Side-chain swaps in a minibinder against PqqA binding protein

The target is PqqA binding protein from Pseudomonadota.

Target sequence: MSAITRESVPALVPMFRFQWEAAQECHVLLYPEGMVRLSSSAGEILKRVDGDRSVADIVADLKAAFPGADLEQDVLNFLDQARANGWIRA

Starting binder sequence: LVERVPFNLEYIKEALSKIGEELKEAKEKGDGKKLIKKDKKFIKAVMKRLKKKWKKFSKKERKEIKKAVLKIFKKYGLEGIFEYEIDEVFDN

Here is the predicted structure of the unmutated complex.
């Protein structure tokens, strides 16, 4: 399995649900065996994962929302890890 | 960076409440046959997991889980839809 690149188009694995949890003030991934509480940065990346946007598009959107951040490698690293965890496919 | 939450009372309450609310809203709006099917499948998977783990919970935990599940299903009008799953888990 090759590394995720700028051209990759990630999507959530179908049984995973991306949600906001107001009680904990964080995003979560829900699946039938449990859930994952996400950091704010992980949540911002995953909210842009829709099976339609490339990683390049995701990075561009994040740069517009968080000006001055040098974040592309962090996004690539996170998405590689999310795929390894079984949360996304790309 | 991330925190995994195991299959326990907290998870069950959170998952059933969020997905149950979504299912109720989808049914009321007449939206998305696919979304209704997806939400039903998710809740059935949670209930199947609960059945598999039922005897591993303490007597006190089983009481609390049953109360929470039935309250959530009633709140969202789902007890009829999941009657089979309710019976499968709680009628043992």
């Amino acid at each position: 399995m090759s590394a995720i690149t700028r051209e990759s188009v990630p999507a959530l694995v179908p049984m995973f649900r991306f949600q906001w949890e107001a009680a904990q003030e964080c995003h979560v991934l829900l699946y039938p065996e449990g859930m994952v509480r996400l950091s704010s940065s992980a949540g911002e990346i995953l909210k842009r994962v829709d099976g339609d946007r490339s990683v390049a598009d995701i990075v561009a959107d994040l740069k517009a929302a968080f000006p001055g951040a040098d974040l592309e490698q962090d996004v690539l690293n996170f998405l590689d890890q999310a795929r390894a965890n079984g949360w996304i496919r790309a | 960076l991330v925190e995994r939450v195991p299959f326990n009372l907290e998870y069950i309450k959170e998952a059933l409440s969020k997905i149950g609310e979504e299912l109720k809203e989808a049914k009321e709006k007449g939206d998305g046959k696919k979304l209704i099917k997806k939400d039903k499948k998710f809740i059935k998977a949670v209930m199947k997991r609960l059945k598999k783990k039922w005897k591993k919970f303490s007597k006190k935990e089983r009481k609390e889980i049953k109360k929470a599940v039935l309250k959530i299903f009633k709140k969202y009008g789902l007890e009829g839809i999941f009657e089979y799953e309710i019976d499968e888990v709680f009628d043992n």

All structures and binding outcomes described here are computed predictions, not laboratory measurements.

The first candidate carries F42W, in the binder's second helix, and its predicted affinity is lower than that of the starting design. F42 lies against target R17, L30, Y31 and P32, whereas with tryptophan the binder cannot be placed reliably. The larger ring probably does not fit among these residues. The starting design remains the parent, the best design so far, on which the next swap is made.

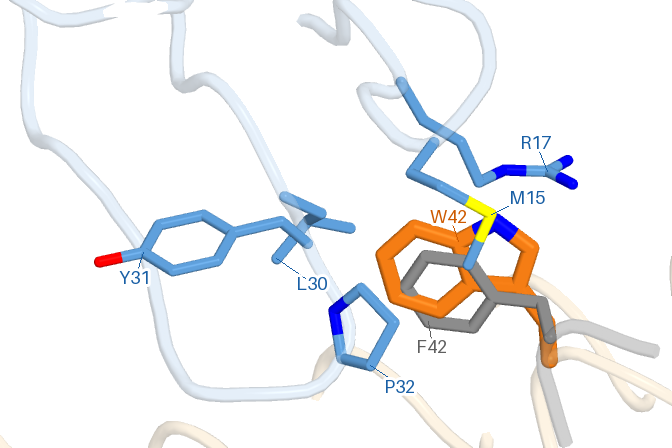
F42W is shown with the old side chain in gray, the new one in orange and target R17, L30, Y31 and P32 in blue. Each close-up shows one of several predicted models, with close polar atoms joined by dashes; the discussion ignores those that don't recur across predictions.

E14T, in the first helix, gives higher predicted affinity. The glutamate rests on target E21 and M35, bringing two negative charges close together. Threonine keeps both contacts without the charge, which likely relieves repulsion. Elsewhere, binder E10 gains a hydrogen bond to target Q24, and binder Y11 stops packing against target P32. This candidate becomes the parent.

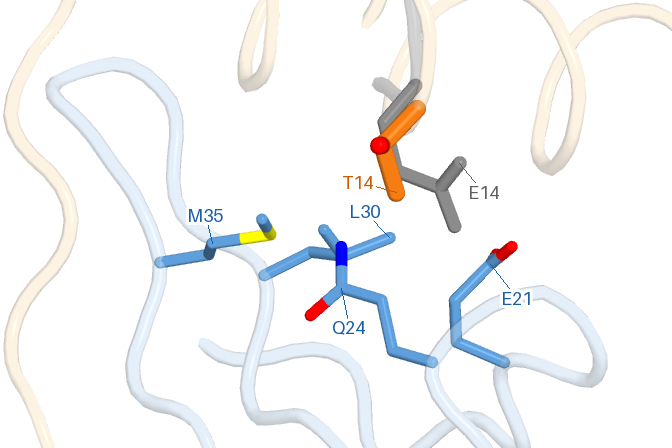
E14T is shown with target E21, Q24, L30 and M35.

With V5M, in the binder's strand, predicted affinity is far lower. V5 pairs with target M35 through a backbone hydrogen bond and packs against M35 and R37. The methionine variant has no dependable bound model, suggesting that a long, flexible side chain suits this pairing less well than compact, strand-favoring valine.

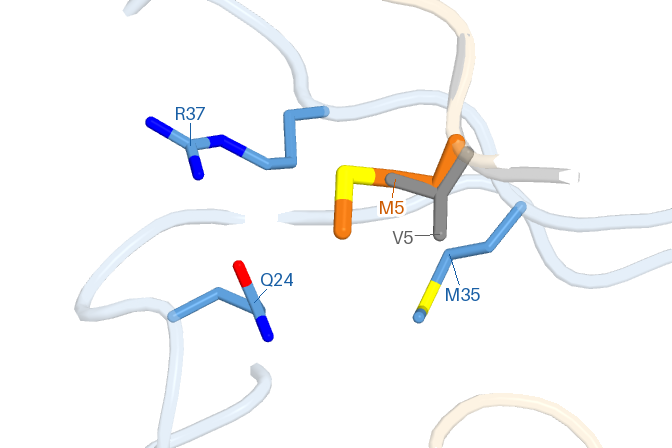
V5M is shown with target Q24, M35 and R37.

Predicted affinity falls sharply with F42D, and the binder's position becomes uncertain. Aspartate presumably cannot replace the ring's packing against target L30, Y31 and P32, even with the positive target R17 nearby.

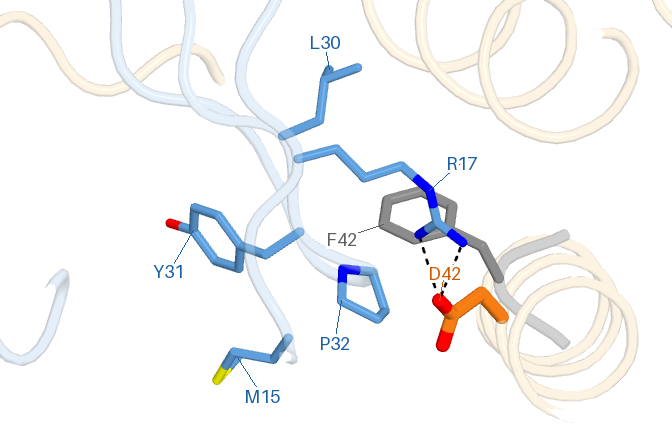
F42D is shown with target R17, L30, Y31 and P32.

Y11P, in the first helix, makes predicted affinity much lower. The tyrosine hydrogen-bonds to the backbone of target Y31 and P32 and lies over G34 and M35. No reliable complex emerges with proline, which lacks both ring and hydroxyl and may also distort the helix.

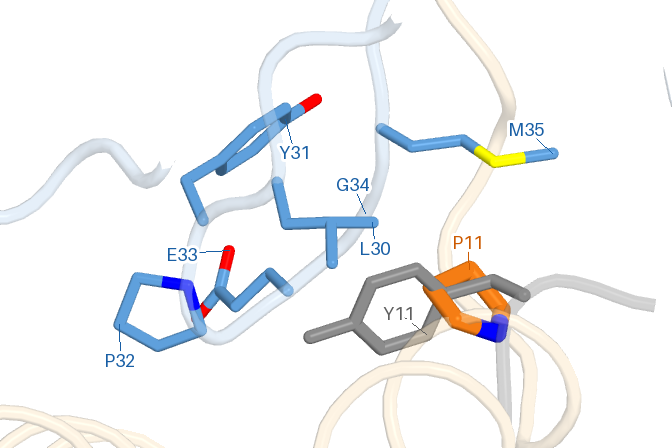
Y11P is shown with target Y31, P32, G34 and M35.

The strand swap E3H leaves predicted affinity about the same. Histidine keeps the backbone hydrogen bond and packing with target R37 but gives up the salt bridge, and binder E10 loses its bond to target Q24. This salt bridge therefore seems dispensable. The parent retains E3.

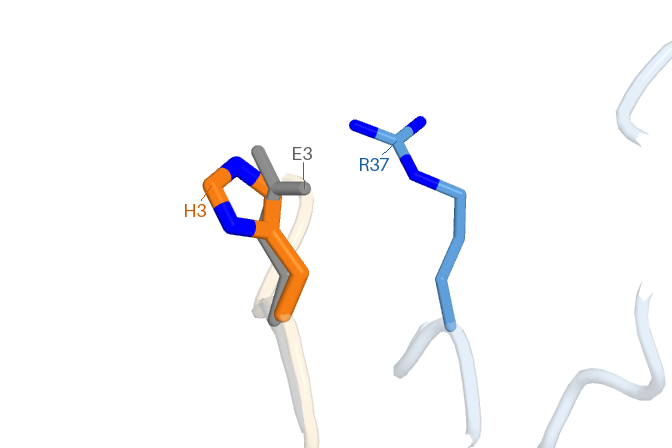
E3H is shown with target R37.

F42W, now made on the E14T parent, gives far lower predicted affinity. The phenylalanine's contacts with target R17, L30, Y31 and P32 again give way to an uncertain placement. Together with the aspartate result, this suggests that the site needs a nonpolar group of limited size.

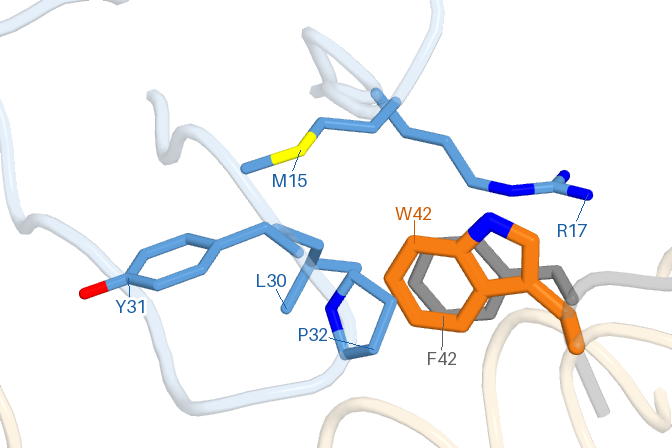
F42W is shown with target M15, R17, L30, Y31 and P32.

For A45M, in the second helix, predicted affinity is essentially unchanged. Alanine and methionine both touch target P32, and the extra length finds no new partner. The swap is not kept.

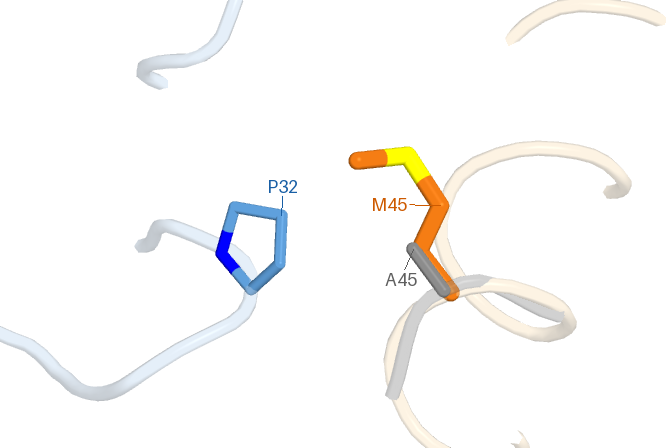
A45M is shown with target P32.

The Y11M candidate has lower predicted affinity than the parent, and its binding mode is unresolved. Methionine is hydrophobic, but it cannot reproduce the tyrosine's hydrogen bonds to the backbone of target Y31 and P32, which may account for the loss.

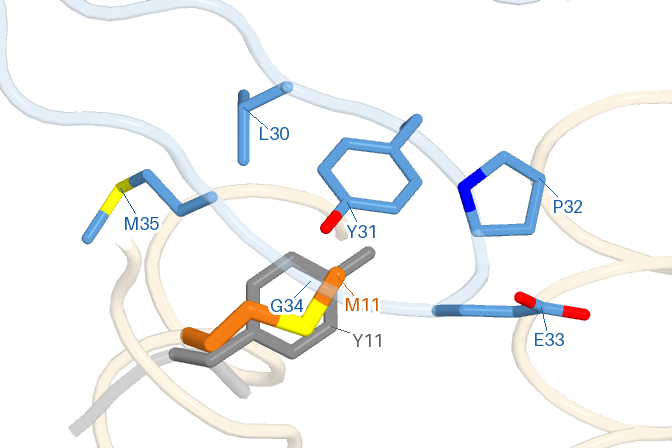
Y11M is shown with target Y31, P32, G34 and M35.

Predicted affinity is higher with R49N, in the second helix. The arginine leans on target E33 without forming a salt bridge, whereas asparagine hydrogen-bonds to the backbone of target P32. A short side chain with a defined polar contact may serve better here than a long, mobile one. The parent is now E14T/R49N.

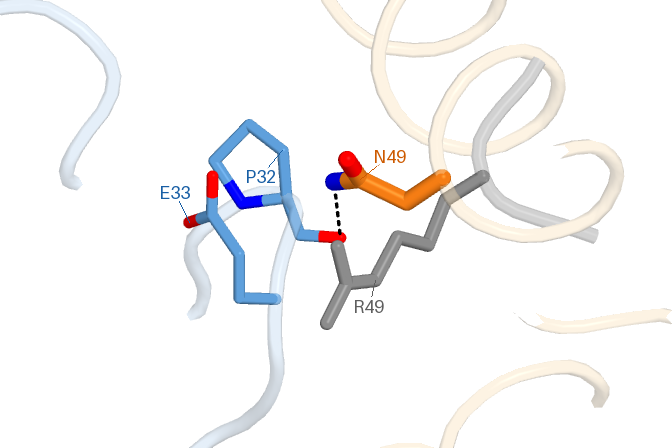
R49N is shown with target P32 and E33.

A15R, in the first helix, lowers predicted affinity greatly. The alanine only grazes target L30, yet arginine leaves the binder without a credible docked position. There is probably too little room for a large, charged residue.

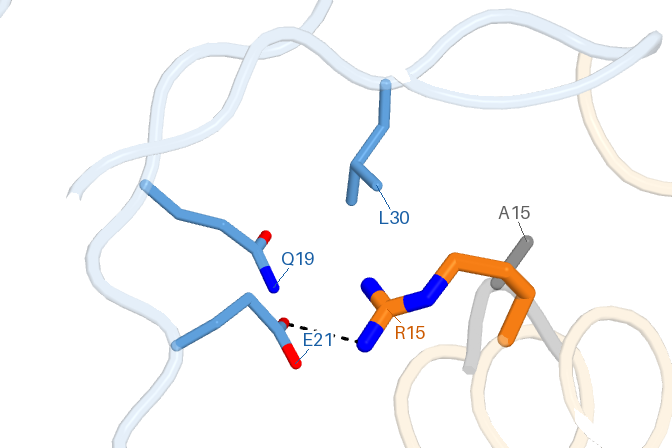
A15R is shown with target Q19, E21 and L30.

L35Q, in the second helix, makes no appreciable difference to predicted affinity. Both residues are only marginally in contact with target R17. A salt bridge that the parent forms between binder K18 and target E21 disappears at no evident cost. The parent keeps L35.

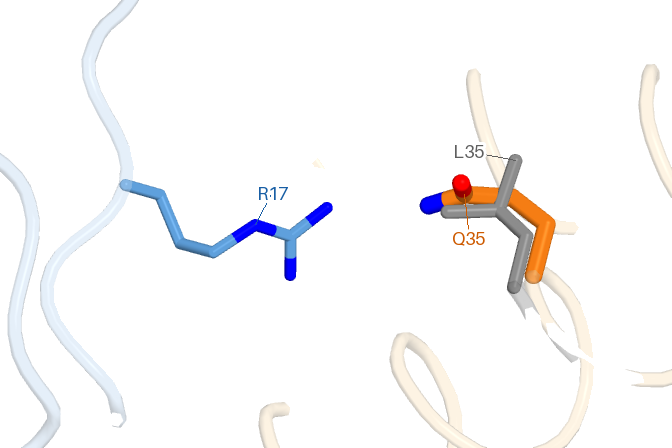
L35Q is shown with target R17.

With I19Q, in the first helix, predicted affinity is much lower. Isoleucine sits loosely beside target R17, Q19 and L30. Glutamine packs against R17 and hydrogen-bonds to it, while binder K18 loses its bonds to target W20 and E21. These mixed changes do not readily explain so large a drop, though partly burying a polar amide near target L30 may be costly.

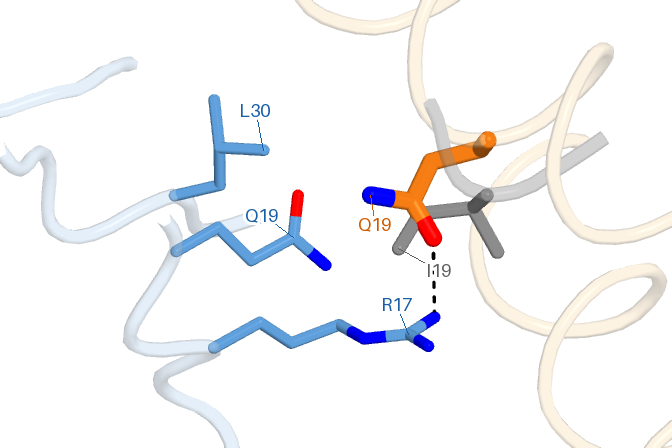
I19Q is shown with target R17, Q19 and L30.

K18L, in the same helix, gives far higher predicted affinity. The lysine hydrogen-bonds to the backbone of target W20 and meets E21 through packing and a salt bridge. Leucine trades these for packing against target L30. New contacts also appear elsewhere: binder F7 forms a backbone hydrogen bond with target E33, binder T14 hydrogen-bonds to target E21, and binder I19 settles against target R17, although binder V5 loses its packing with target R37. Nonpolar cover for L30, along with these adjustments, apparently outweighs the lysine's polar bonds. The parent becomes E14T/K18L/R49N.

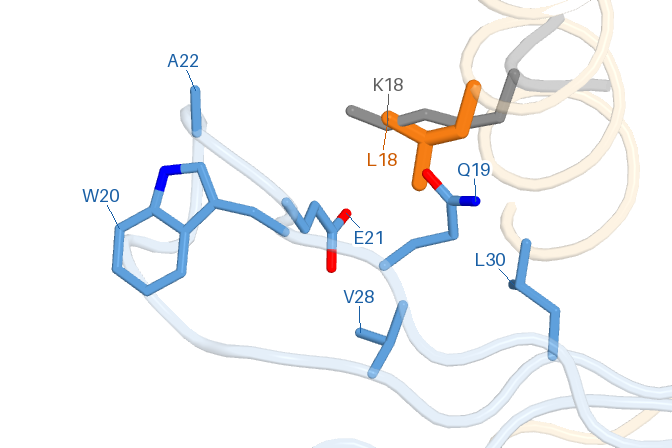
K18L is shown with target W20, E21 and L30.

Predicted affinity is far lower for Y11D, and no trustworthy complex is obtained. Aspartate is probably too short to reach the backbone of target Y31 and P32, and it puts a charge where the ring covered G34 and M35.

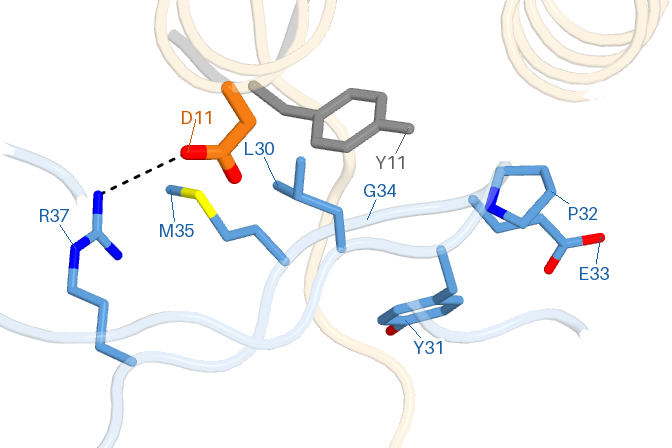
Y11D is shown with target Y31, P32, G34 and M35.

V5S lowers predicted affinity. Serine preserves the backbone hydrogen bond and contact with target M35, and binder L18 gains contact with target E21, but binder E3 loses its packing and salt bridge with target R37. Since E3H tolerates losing that bridge, a likelier cause is that serine, lacking valine's branched shape as methionine does, supports the strand less well.

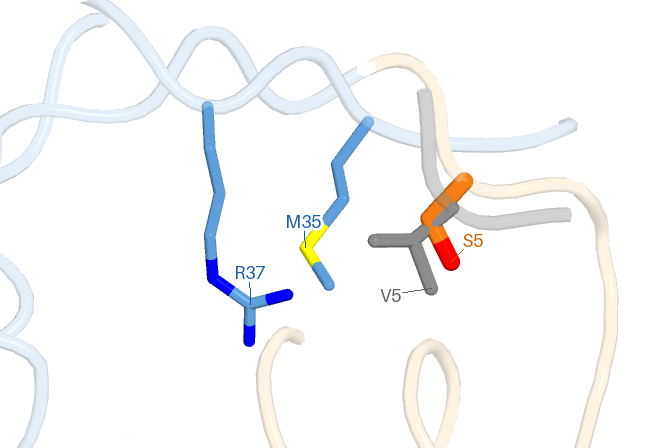
V5S is shown with target M35 and R37.

The Y11L candidate has much lower predicted affinity, and its placement on the target is unreliable. Leucine offers neither a flat ring for target G34 and M35 nor a hydroxyl for the backbone of Y31 and P32. Hydrophobic bulk alone appears insufficient, although no swap here separates the roles of ring and hydroxyl.

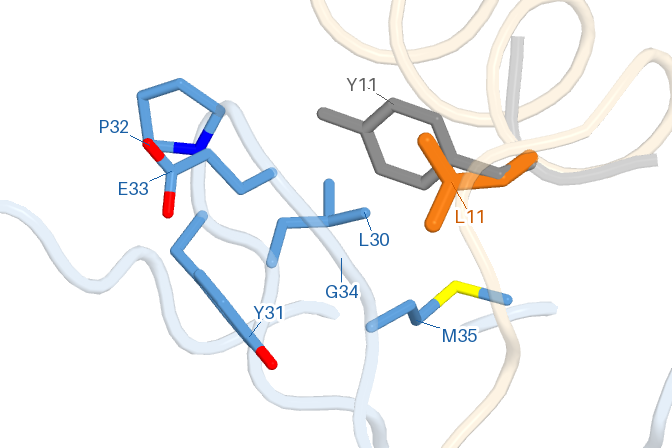
Y11L is shown with target Y31, P32, G34 and M35.

The best design overall is E14T/K18L/R49N, which has a confidently modelled interface and far higher predicted affinity than the starting design.

Final binder sequence: LVERVPFNLEYIKTALSLIGEELKEAKEKGDGKKLIKKDKKFIKAVMKNLKKKWKKFSKKERKEIKKAVLKIFKKYGLEGIFEYEIDEVFDN

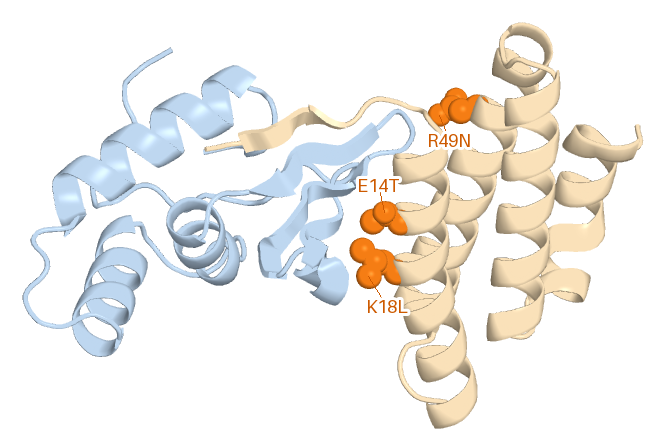
The final complex is shown with the target in pale blue, the binder in pale orange and the side chains changed by E14T/K18L/R49N as orange spheres.

Against this target, the predictions favor a binder that pairs a strand with target M35 and R37 and covers the stretch from L30 to M35 with closely fitted side chains. On the binder, that means valine at 5, tyrosine at 11 and phenylalanine at 42, with a small residue at 15 and aliphatic residues at 18 and 19 around target L30. They also favor neutral threonine at binder position 14, beside target E21, and asparagine at 49, within reach of the target P32 backbone. Salt bridges from binder E10 to target R37, and from binder E22 and D39 to target R17, are present in the final model, but no swap tests them.

Binder positions 3, 35 and 45 each tolerate the one swap tried. The predictions argue against replacing Y11, putting a larger ring or an acid at 42, using a longer or polar side chain at 5, or placing a negative charge at 14, a bulky charged residue at 15, lysine at 18 or a polar amide at 19.